Mutations at the interface between an antibody Fv and a bacterial 8-oxo-dGTP diphosphatase

The target, a bacterial 8-oxo-dGTP diphosphatase, had the sequence: MKVVKVTGAIIQNKNKFLICRRGPNEKASGYWEFPGGKLELNETLEDCMLRELKEELCIDGVLHSLYDNYSFKAKEVTYDLYFFRIKKYHGKLTKTVHDAIKWVELKDFDNYSFLPGDEPLITKLKKDDNI

The starting Fv, numbered sequentially along each chain, was: VH: QVQLQESGPGLVAPSQSLSITCTVSGFSLTKYLVNWVRQPPGKGLEWLGMIEPDGDTEYNSALKSRLSISKDNSKSQVFLKMNSLHTDDTARYYCAREDLGGLAYWGQGTTVTVSS VL: DIVLTQSPASLSASVGETVTITCRASGNVGYNLAWYQQKQGKSPQLLVYYVSNLLDGVPSRFSGSGSGTQYSLKINSLQPDDFGSYYCQHHDDTFTFGGGTKLEIK

Backbone model:
Amino acid sequence: MKVVKVTGAIIQNKNKFLICRRGPNEKASGYWEFPGGKLELNETLEDCMLRELKEELCIDGVLHSLYDNYSFKAKEVTYDLYFFRIKKYHGKLTKTVHDAIKWVELKDFDNYSFLPGDEPLITKLKKDDNI
Amino acid sequence: QVQLQESGPGLVAPSQSLSITCTVSGFSLTKYLVNWVRQPPGKGLEWLGMIEPDGDTEYNSALKSRLSISKDNSKSQVFLKMNSLHTDDTARYYCAREDLGGLAYWGQGTTVTVSS
Amino acid sequence: DIVLTQSPASLSASVGETVTITCRASGNVGYNLAWYQQKQGKSPQLLVYYVSNLLDGVPSRFSGSGSGTQYSLKINSLQPDDFGSYYCQHHDDTFTFGGGTKLEIK
């Protein structure tokens, strides 16, 4: 069983969350996700999260905390998902690999088709009275 | 290699101010937070505050009125200032860098004694 | 503000015994809890991160566990090198340490 560690960013402005649509050159094109990516060799989870924010959105982020961690199995791969809350960022949000980015309230998330691996996070966010 | 080193006055009189410098190497202050922690003799660890890459600070609420943290990114230095010292402020003072969800890198610390 | 209450404050144990140190949080801290070891005269060292992950080089006889507001550090088969002080720590916008547990040789 192959295990792949993946980071994802929870970027919030008031009651809205940043979500990103996977572009035409990506697997699962057209699905929405929290931005992030796979852990690379010799990097920590935090360094991975910051690198992905820079690469995908052209921002320098400041991490707040680890919000959720869970496993998601797809075929022969188990994804170990780590979702970090982002305290703030510097720079202009500029999509590089995604074909859309949007600020969306949780109550409107049902209007978007998310990656299956992100659904447990969305469920947790909707139940969280402190978010 | 990530390294942090504290430099402080050693002995300071009550009611005066404390200034400690943390000199860092192996990482950039524009990318990583630095924290200050102290430990009175024979006692536990007390978080004092931190400075973020952009210069924003957070402080221990009980000490906030007496603390000031600043930095000079070009010199790779972080500064801790504490005003209105009491003998209870006698402690070993550490700077530390965050990683892995905790304080992964620590300086050796510097002892400050507040005594008349 | 989250307050971390460690127990016991001190503990005497013999080499080969198993001990458990607890950390209770005043509110839900989730995954953001770490454990530190501090040997006499040395700087603290990160031991466990995100509740249950051991730093590289930490012996497998250490284990962290817990969720919500209740967390534990367990040390199986104590060795001479394990004696010292242990601290739990939580972070969000600020950092908070527990009061510490001093583990002494009996």
């Amino acid at each position: 069983m192959k295990v792949v560690k993946v980071t994802g960013a929870i970027i919030q402005n008031k009651n809205k969350f940043l979500i990103c649509r996977r572009g035409p050159n990506e697997k699962a094109s057209g699905y929405w996700e929290f931005p992030g990516g796979k852990l690379e060799l010799n990097e920590t989870l935090e360094d991975c999260m910051l690198r992905e924010l820079k690469e995908e959105l052209c921002i320098d982020g400041v991490l707040h905390s680890l919000y959720d961690n869970y496993s998601f199995k797809a075929k022969e791969v188990t994804y170990d998902l780590y979702f970090f809350r982002i305290k703030k960022y510097h720079g202009k949000l500029t999509k590089t690999v995604h074909d859309a980015i949007k600020w969306v309230e949780l109550k409107d998330f049902d209007n978007y088709s998310f990656l299956p691996g992100d659904e447990p996070l969305i469920t947790k966010l909707k139940k969280d009275d402190n978010i | 290699q990530v390294q942090l080193q504290e430099s402080g006055p050693g002995l300071v009189a009550p009611s005066q101010s404390l200034s400690i410098t943390c000199t860092v190497s192996g990482f950039s202050l524009t990318k990583y937070l630095v924290n200050w922690v102290r430990q009175p003799p024979g006692k536990g660890l007390e978080w004092l505050g931190m400075i973020e890459p952009d210069g924003d600070t957070e402080y221990n609420s009980a000490l906030k009125s007496r603390l000031s943290i600043s930095k000079d990114n070009s010199k790779s230095q972080v500064f801790l200032k504490m005003n209105s010292l009491h003998t209870d402020d006698t402690a070993r003072y550490y700077c530390a860098r965050e990683d892995l969800g905790g304080l992964a890198y620590w300086g050796q610390g510097t002892t400050v004694t507040v005594s008349s | 503000d989250i307050v971390l209450t460690q127990s016991p404050a001190s503990l005497s144990a013999s080499v080969g015994e198993t001990v458990t140190i607890t950390c209770r949080a005043s509110g839900n801290v989730g995954y953001n809890l770490a454990w530190y070891q501090q040997k006499q005269g040395k700087s603290p060292q990160l031991l466990v991160y995100y509740v249950s992950n051991l730093l590289d080089g930490v012996p497998s006889r250490f284990s962290g566990s817990g969720s919500g507001t209740q967390y534990s550090l367990k040390i199986n088969s104590l060795q001479p090198d394990d004696f010292g002080s242990y601290y739990c720590q939580h972070h969000d916008d600020t950092f908070t340490f527990g009061g510490g547990t001093k583990l002494e040789i009996k």

The site on the target comprised loop residue Thr44, helical Glu46 and Asp47, and strand residues Val62 to Asn69, Tyr82, Phe84, Lys87, Lys88 and His90. All structures and outcomes here are predictions from a structural model, plausible but unverified by experiment. Each variant was made from, and compared with, the best design so far, termed the baseline.

The first variant carried serine in place of heavy-chain Asp99 and asparagine in place of light-chain Tyr31. Asp99 had hydrogen-bonded to target Thr44, while Tyr31 had lain along target Leu66 to Asn69, hydrogen-bonding to Asp68 and the Asn69 backbone. Together the mutations sharply lowered predicted affinity. No reliable binding arrangement emerged, perhaps because the small, polar asparagine covered the strand poorly.

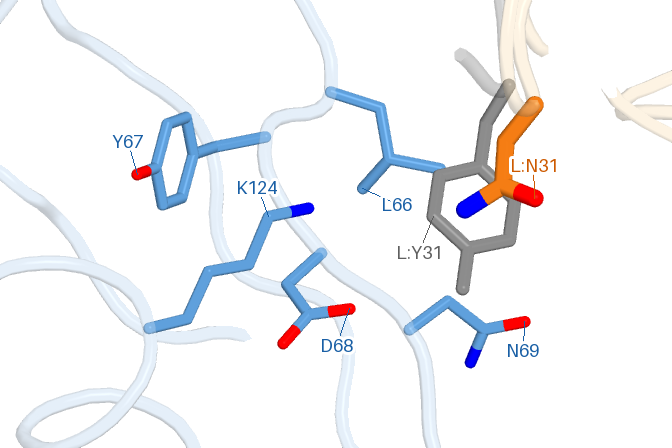
Asparagine (orange) in place of light-chain Tyr31 (gray), with target residues including Leu66 to Asn69 in blue. Only one of the repeated predictions is pictured each time, with dashes for its possible hydrogen bonds; some don't hold up in repeat predictions, and the text doesn't count them.

Tryptophan in place of heavy-chain Glu58, a salt-bridge partner of target Lys87, was paired with arginine in place of light-chain Tyr31. Following these mutations, the Fv was predicted to bind far more weakly. The model again could not place it convincingly, and either the lost charge pair or a charged residue over target Leu66 might have been responsible.

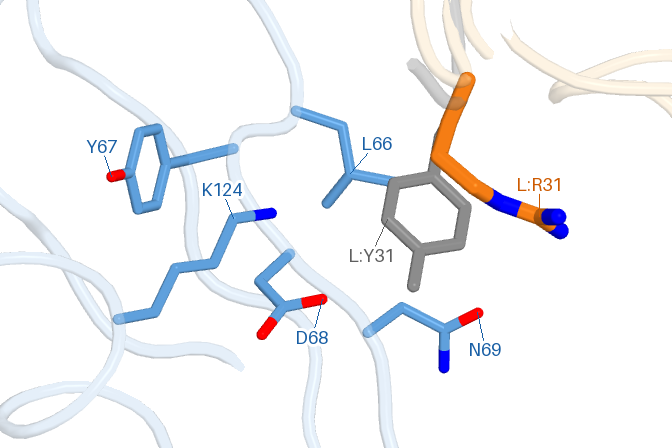
Arginine in place of light-chain Tyr31, beside target Leu66 to Asn69.

Heavy-chain Asp54 formed a salt bridge with target Lys88 and both hydrogen-bonded to and rested against target His90. With leucine in its place, the computed verdict was essentially unchanged binding. Leucine kept only the packing on His90, where its nonpolar surface may have offset the lost polar bonds.

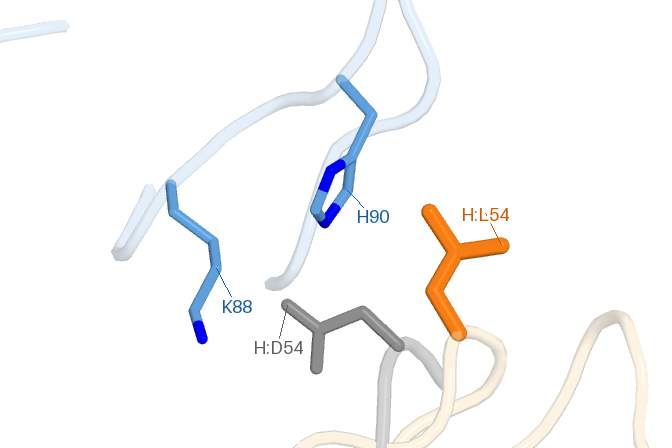
Leucine in place of heavy-chain Asp54, with target Lys88 and His90.

Another variant placed leucine at light-chain Tyr31 and arginine at light-chain His91, which had grazed target His64 and Ser65. The double substitution enhanced predicted affinity and became the baseline. Leu31 lay against target Leu66, Asp68 and Asn69 without the tyrosine's hydrogen bonds, while Arg91 remained marginal. Hydrophobic cover of the strand apparently sufficed, although neither mutation could be credited alone.

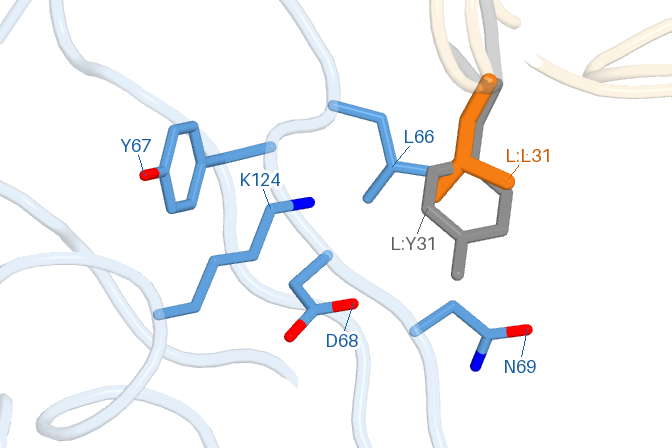
Leucine in place of light-chain Tyr31, beside target Leu66 to Asn69.

Tyrosine was then tried in place of light-chain Asp93, which hydrogen-bonded to target His64. Modelled affinity diminished relative to the baseline. The ring lay against target His64 and Lys87, but this packing apparently did not repay the lost bond and charge.

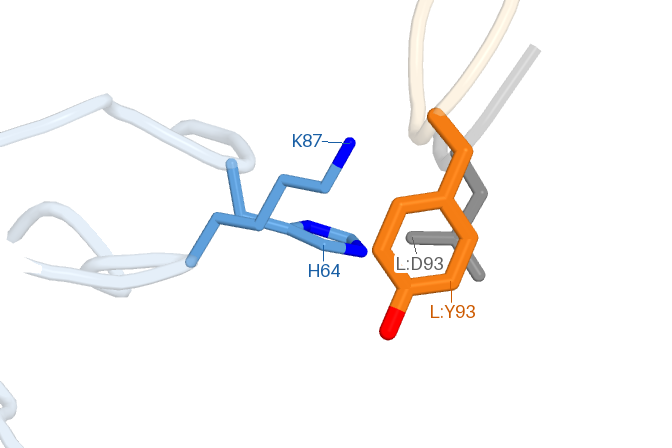
Tyrosine in place of light-chain Asp93, with target His64 and Lys87.

Histidine in place of heavy-chain Tyr32 accompanied asparagine in place of heavy-chain Asp56. The original residues had made a hydrogen bond to target Asp47 and a salt bridge to target Lys88, respectively. This pair lowered predicted affinity substantially. Both replacements scarcely met their partners, probably because histidine was too short and asparagine lacked the charge.

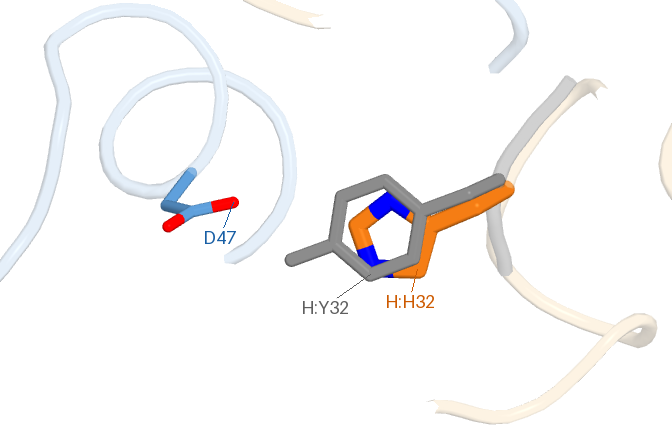
Histidine in place of heavy-chain Tyr32, with target Asp47.

Heavy-chain Asp54, still engaging target Lys88 and His90, was next replaced by asparagine. The resulting Fv was expected to bind more weakly. Asparagine preserved the interactions with His90 but lost the salt bridge, and presumably lacked the hydrophobic compensation that leucine had offered.

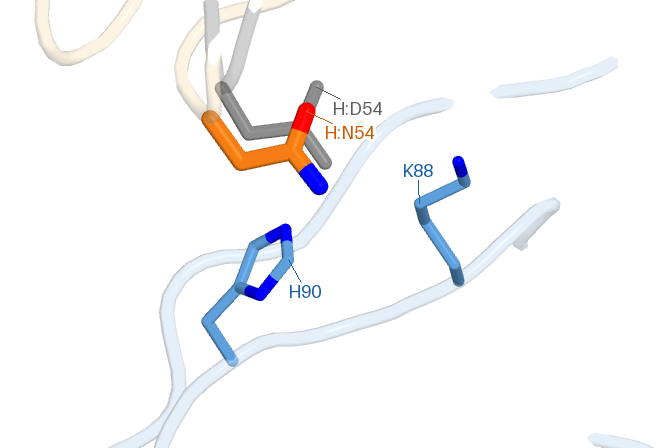
Asparagine in place of heavy-chain Asp54, with target Lys88 and His90.

Valine in place of heavy-chain Lys31, which had no persistent contact, was combined with tyrosine in place of light-chain Asp92, then only brushing target His64. The computed verdict was reduced binding. Val31 grazed target Leu50 and Tyr92 settled against target Ser65, and these added contacts did not explain the decline.

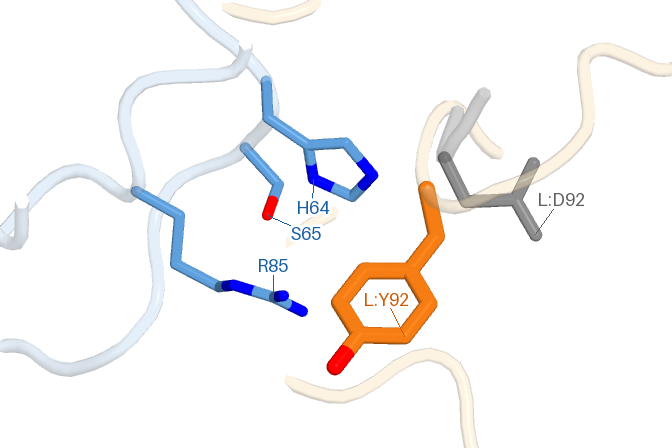
Tyrosine in place of light-chain Asp92, with target His64, Ser65 and Arg85.

Heavy-chain Asp99 bonded to target Thr44 but sat near the like charges of target Glu46 and Asp47. Glycine in its place was roughly neutral for predicted affinity, and the baseline stood. Gly99 only skimmed Glu46, while light-chain Arg91 gained a hydrogen bond to the backbone of target His64. That bond and relief from repulsion may have balanced the loss at Thr44.

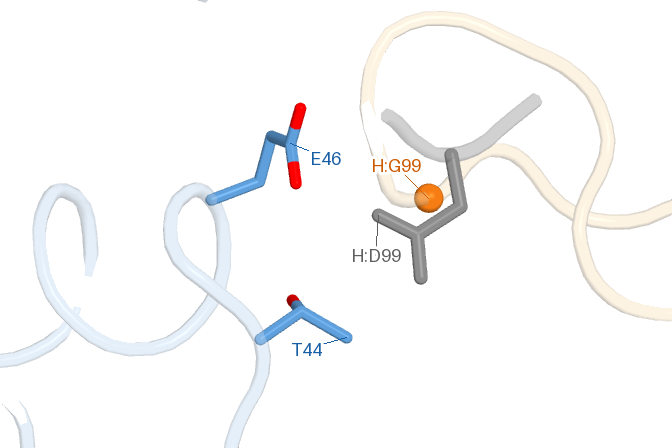
Glycine in place of heavy-chain Asp99, with target Thr44 and Glu46.

Glutamate was introduced in place of light-chain Tyr50, which hydrogen-bonded to target Glu46 and packed against target Leu66 and Phe84. Modelled affinity fell far below the baseline. No dependable complex was obtained, plausibly because an acid now faced Glu46 and the hydrophobic patch had lost its aromatic cover.

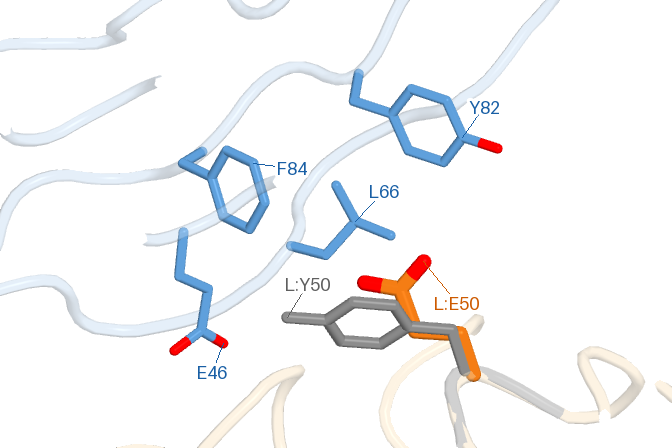
Glutamate in place of light-chain Tyr50, laid onto the baseline pose, with target Glu46, Leu66, Tyr82 and Phe84.

Glutamate in place of light-chain Asp92, at the fringe of target His64, came with valine in place of light-chain Thr94, which made no lasting contact. These mutations raised predicted affinity, and both were carried forward. Glu92 packed against His64, suggesting that its extra length helped, although Val94, still clear of the target, could have acted through loop shape.

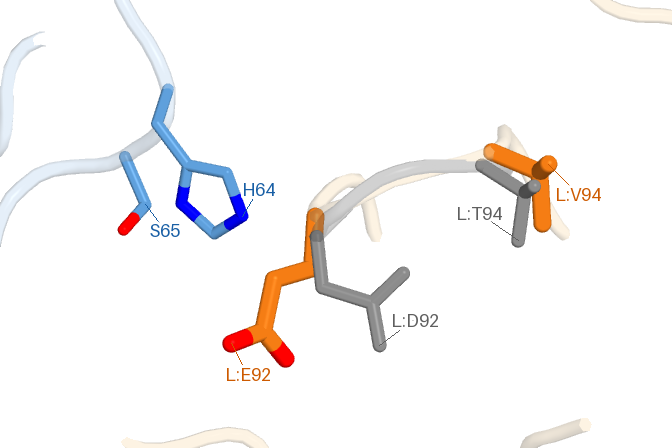
Glutamate in place of light-chain Asp92 and valine in place of light-chain Thr94, with target His64 and Ser65.

Proline in place of heavy-chain Leu33 was paired with glycine in place of heavy-chain Pro53. Leu33 had brushed target Val62, and Pro53 had packed against it. The Fv was then predicted to bind more weakly. Both contacts vanished, though light-chain Tyr50 gained packing on target Glu46. Removing one proline and adding another may also have disturbed the loops.

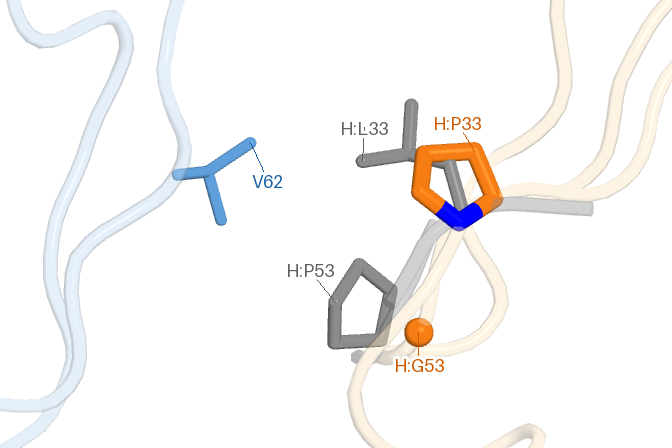
Proline in place of heavy-chain Leu33 and glycine in place of heavy-chain Pro53, with target Val62.

Tryptophan in place of heavy-chain Lys31, now grazing target Leu50, accompanied histidine in place of light-chain Glu92, which lay against target His64. The modelled result was reduced binding. Trp31 packed on Leu50, but His92 only skirted target His64 and Ser65. Losing the acid may have mattered, although both variants that removed it also replaced Lys31.

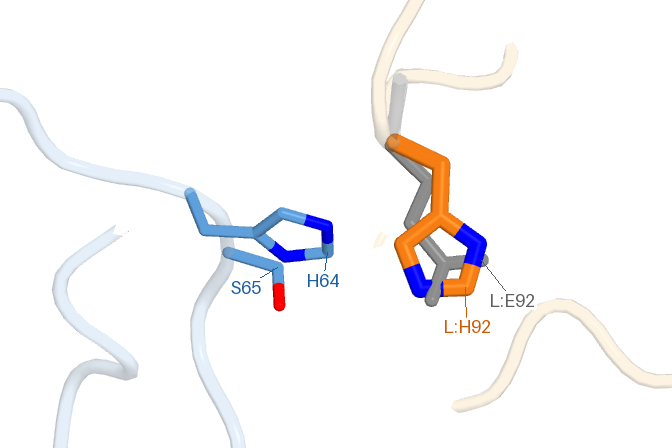
Histidine in place of light-chain Glu92, with target His64 and Ser65.

Proline was tried in place of light-chain Asp93, still hydrogen-bonded to target His64. The substitution enhanced predicted affinity and entered the baseline. Pro93 packed against His64, while light-chain Arg91 gained hydrogen bonds to the backbone of target Leu63 and His64, and light-chain Glu92 reached target Ser65. Since tyrosine had also packed here without benefit, proline probably helped by shaping the loop.

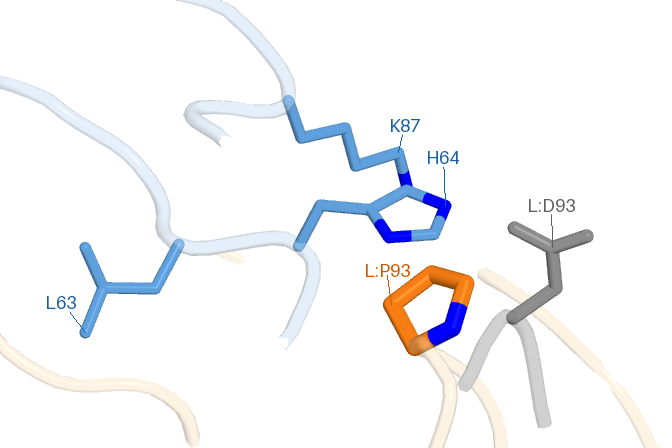
Proline in place of light-chain Asp93, with target Leu63, His64 and Lys87.

Leucine in place of heavy-chain Pro53, by then barely meeting target Val62, was combined with valine in place of light-chain Tyr50, which engaged target Glu46 and Leu66. Computed affinity dropped steeply from the baseline. The model found no credible pose. Valine could supply neither the tyrosine's reach nor its hydroxyl, though Leu53 may have contributed.

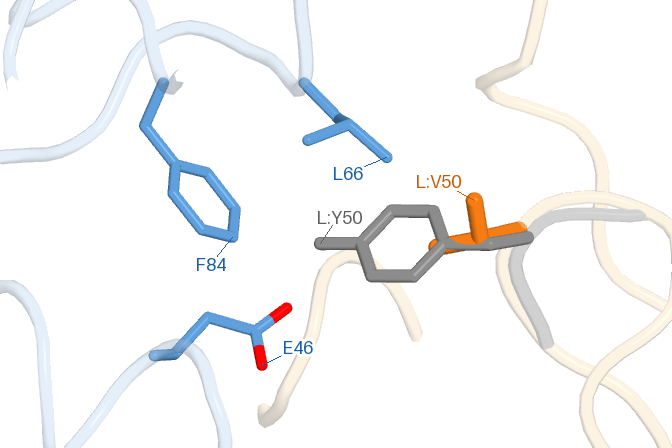
Valine in place of light-chain Tyr50, laid onto the baseline pose, with target Glu46, Leu66 and Phe84.

Glutamate in place of heavy-chain Asp56, which paired with target Lys88, came with valine in place of heavy-chain Leu100, which packed on target Thr44 and bonded through its backbone to target Glu46. The two lowered predicted affinity. Val100 retained both interactions, whereas Glu56 lost the salt bridge, suggesting that length mattered there as well as charge.

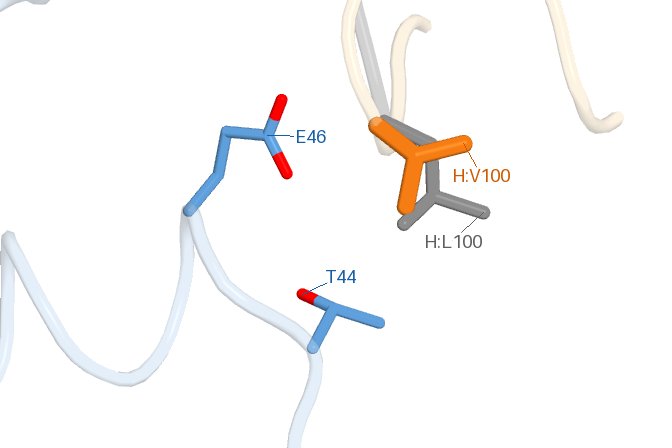
Valine in place of heavy-chain Leu100, with target Thr44 and Glu46.

The best design therefore carried light-chain Leu31, Arg91, Glu92, Pro93 and Val94 with an unchanged heavy chain, and its predicted binding far surpassed that of the starting Fv. Its sequence was: VH: QVQLQESGPGLVAPSQSLSITCTVSGFSLTKYLVNWVRQPPGKGLEWLGMIEPDGDTEYNSALKSRLSISKDNSKSQVFLKMNSLHTDDTARYYCAREDLGGLAYWGQGTTVTVSS VL: DIVLTQSPASLSASVGETVTITCRASGNVGLNLAWYQQKQGKSPQLLVYYVSNLLDGVPSRFSGSGSGTQYSLKINSLQPDDFGSYYCQHREPVFTFGGGTKLEIK

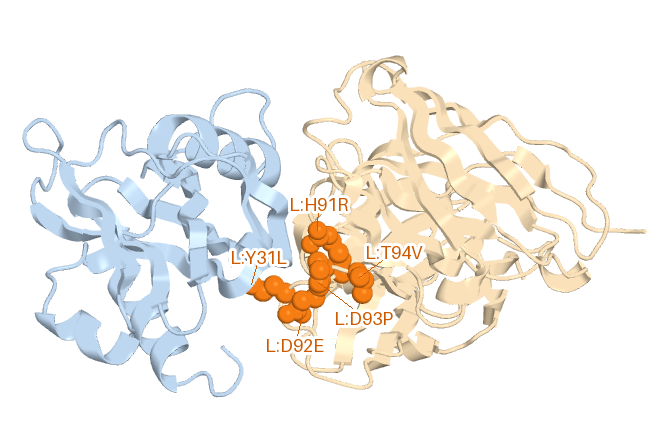
The final complex, with the target pale blue, the Fv pale orange and the mutated side chains as orange spheres.

Overall, the predictions favored hydrophobic cover of the target strand around Leu66, supplied by light-chain Leu31 and by light-chain Tyr50, whose hydroxyl also served target Glu46. Around target His64, they favored light-chain Arg91 bonding to the backbone, with glutamate at 92 and proline at 93 packing alongside. The heavy chain met target Lys87 and Lys88 with the acids Glu52, Asp54, Asp56 and Glu58, target Asp47 with Tyr32, and target Glu46 with the backbone of Leu100 and Gly101. It tolerated leucine at 54 and glycine at 99.

The predictions disfavored glutamate at light-chain 50, tyrosine at light-chain 93 and asparagine at heavy-chain 54. On the less certain evidence of paired mutations, they also argued against asparagine or arginine at light-chain 31, valine at light-chain 50, aromatic rings at light-chain 92, and replacement of heavy-chain Tyr32, Pro53 or Asp56.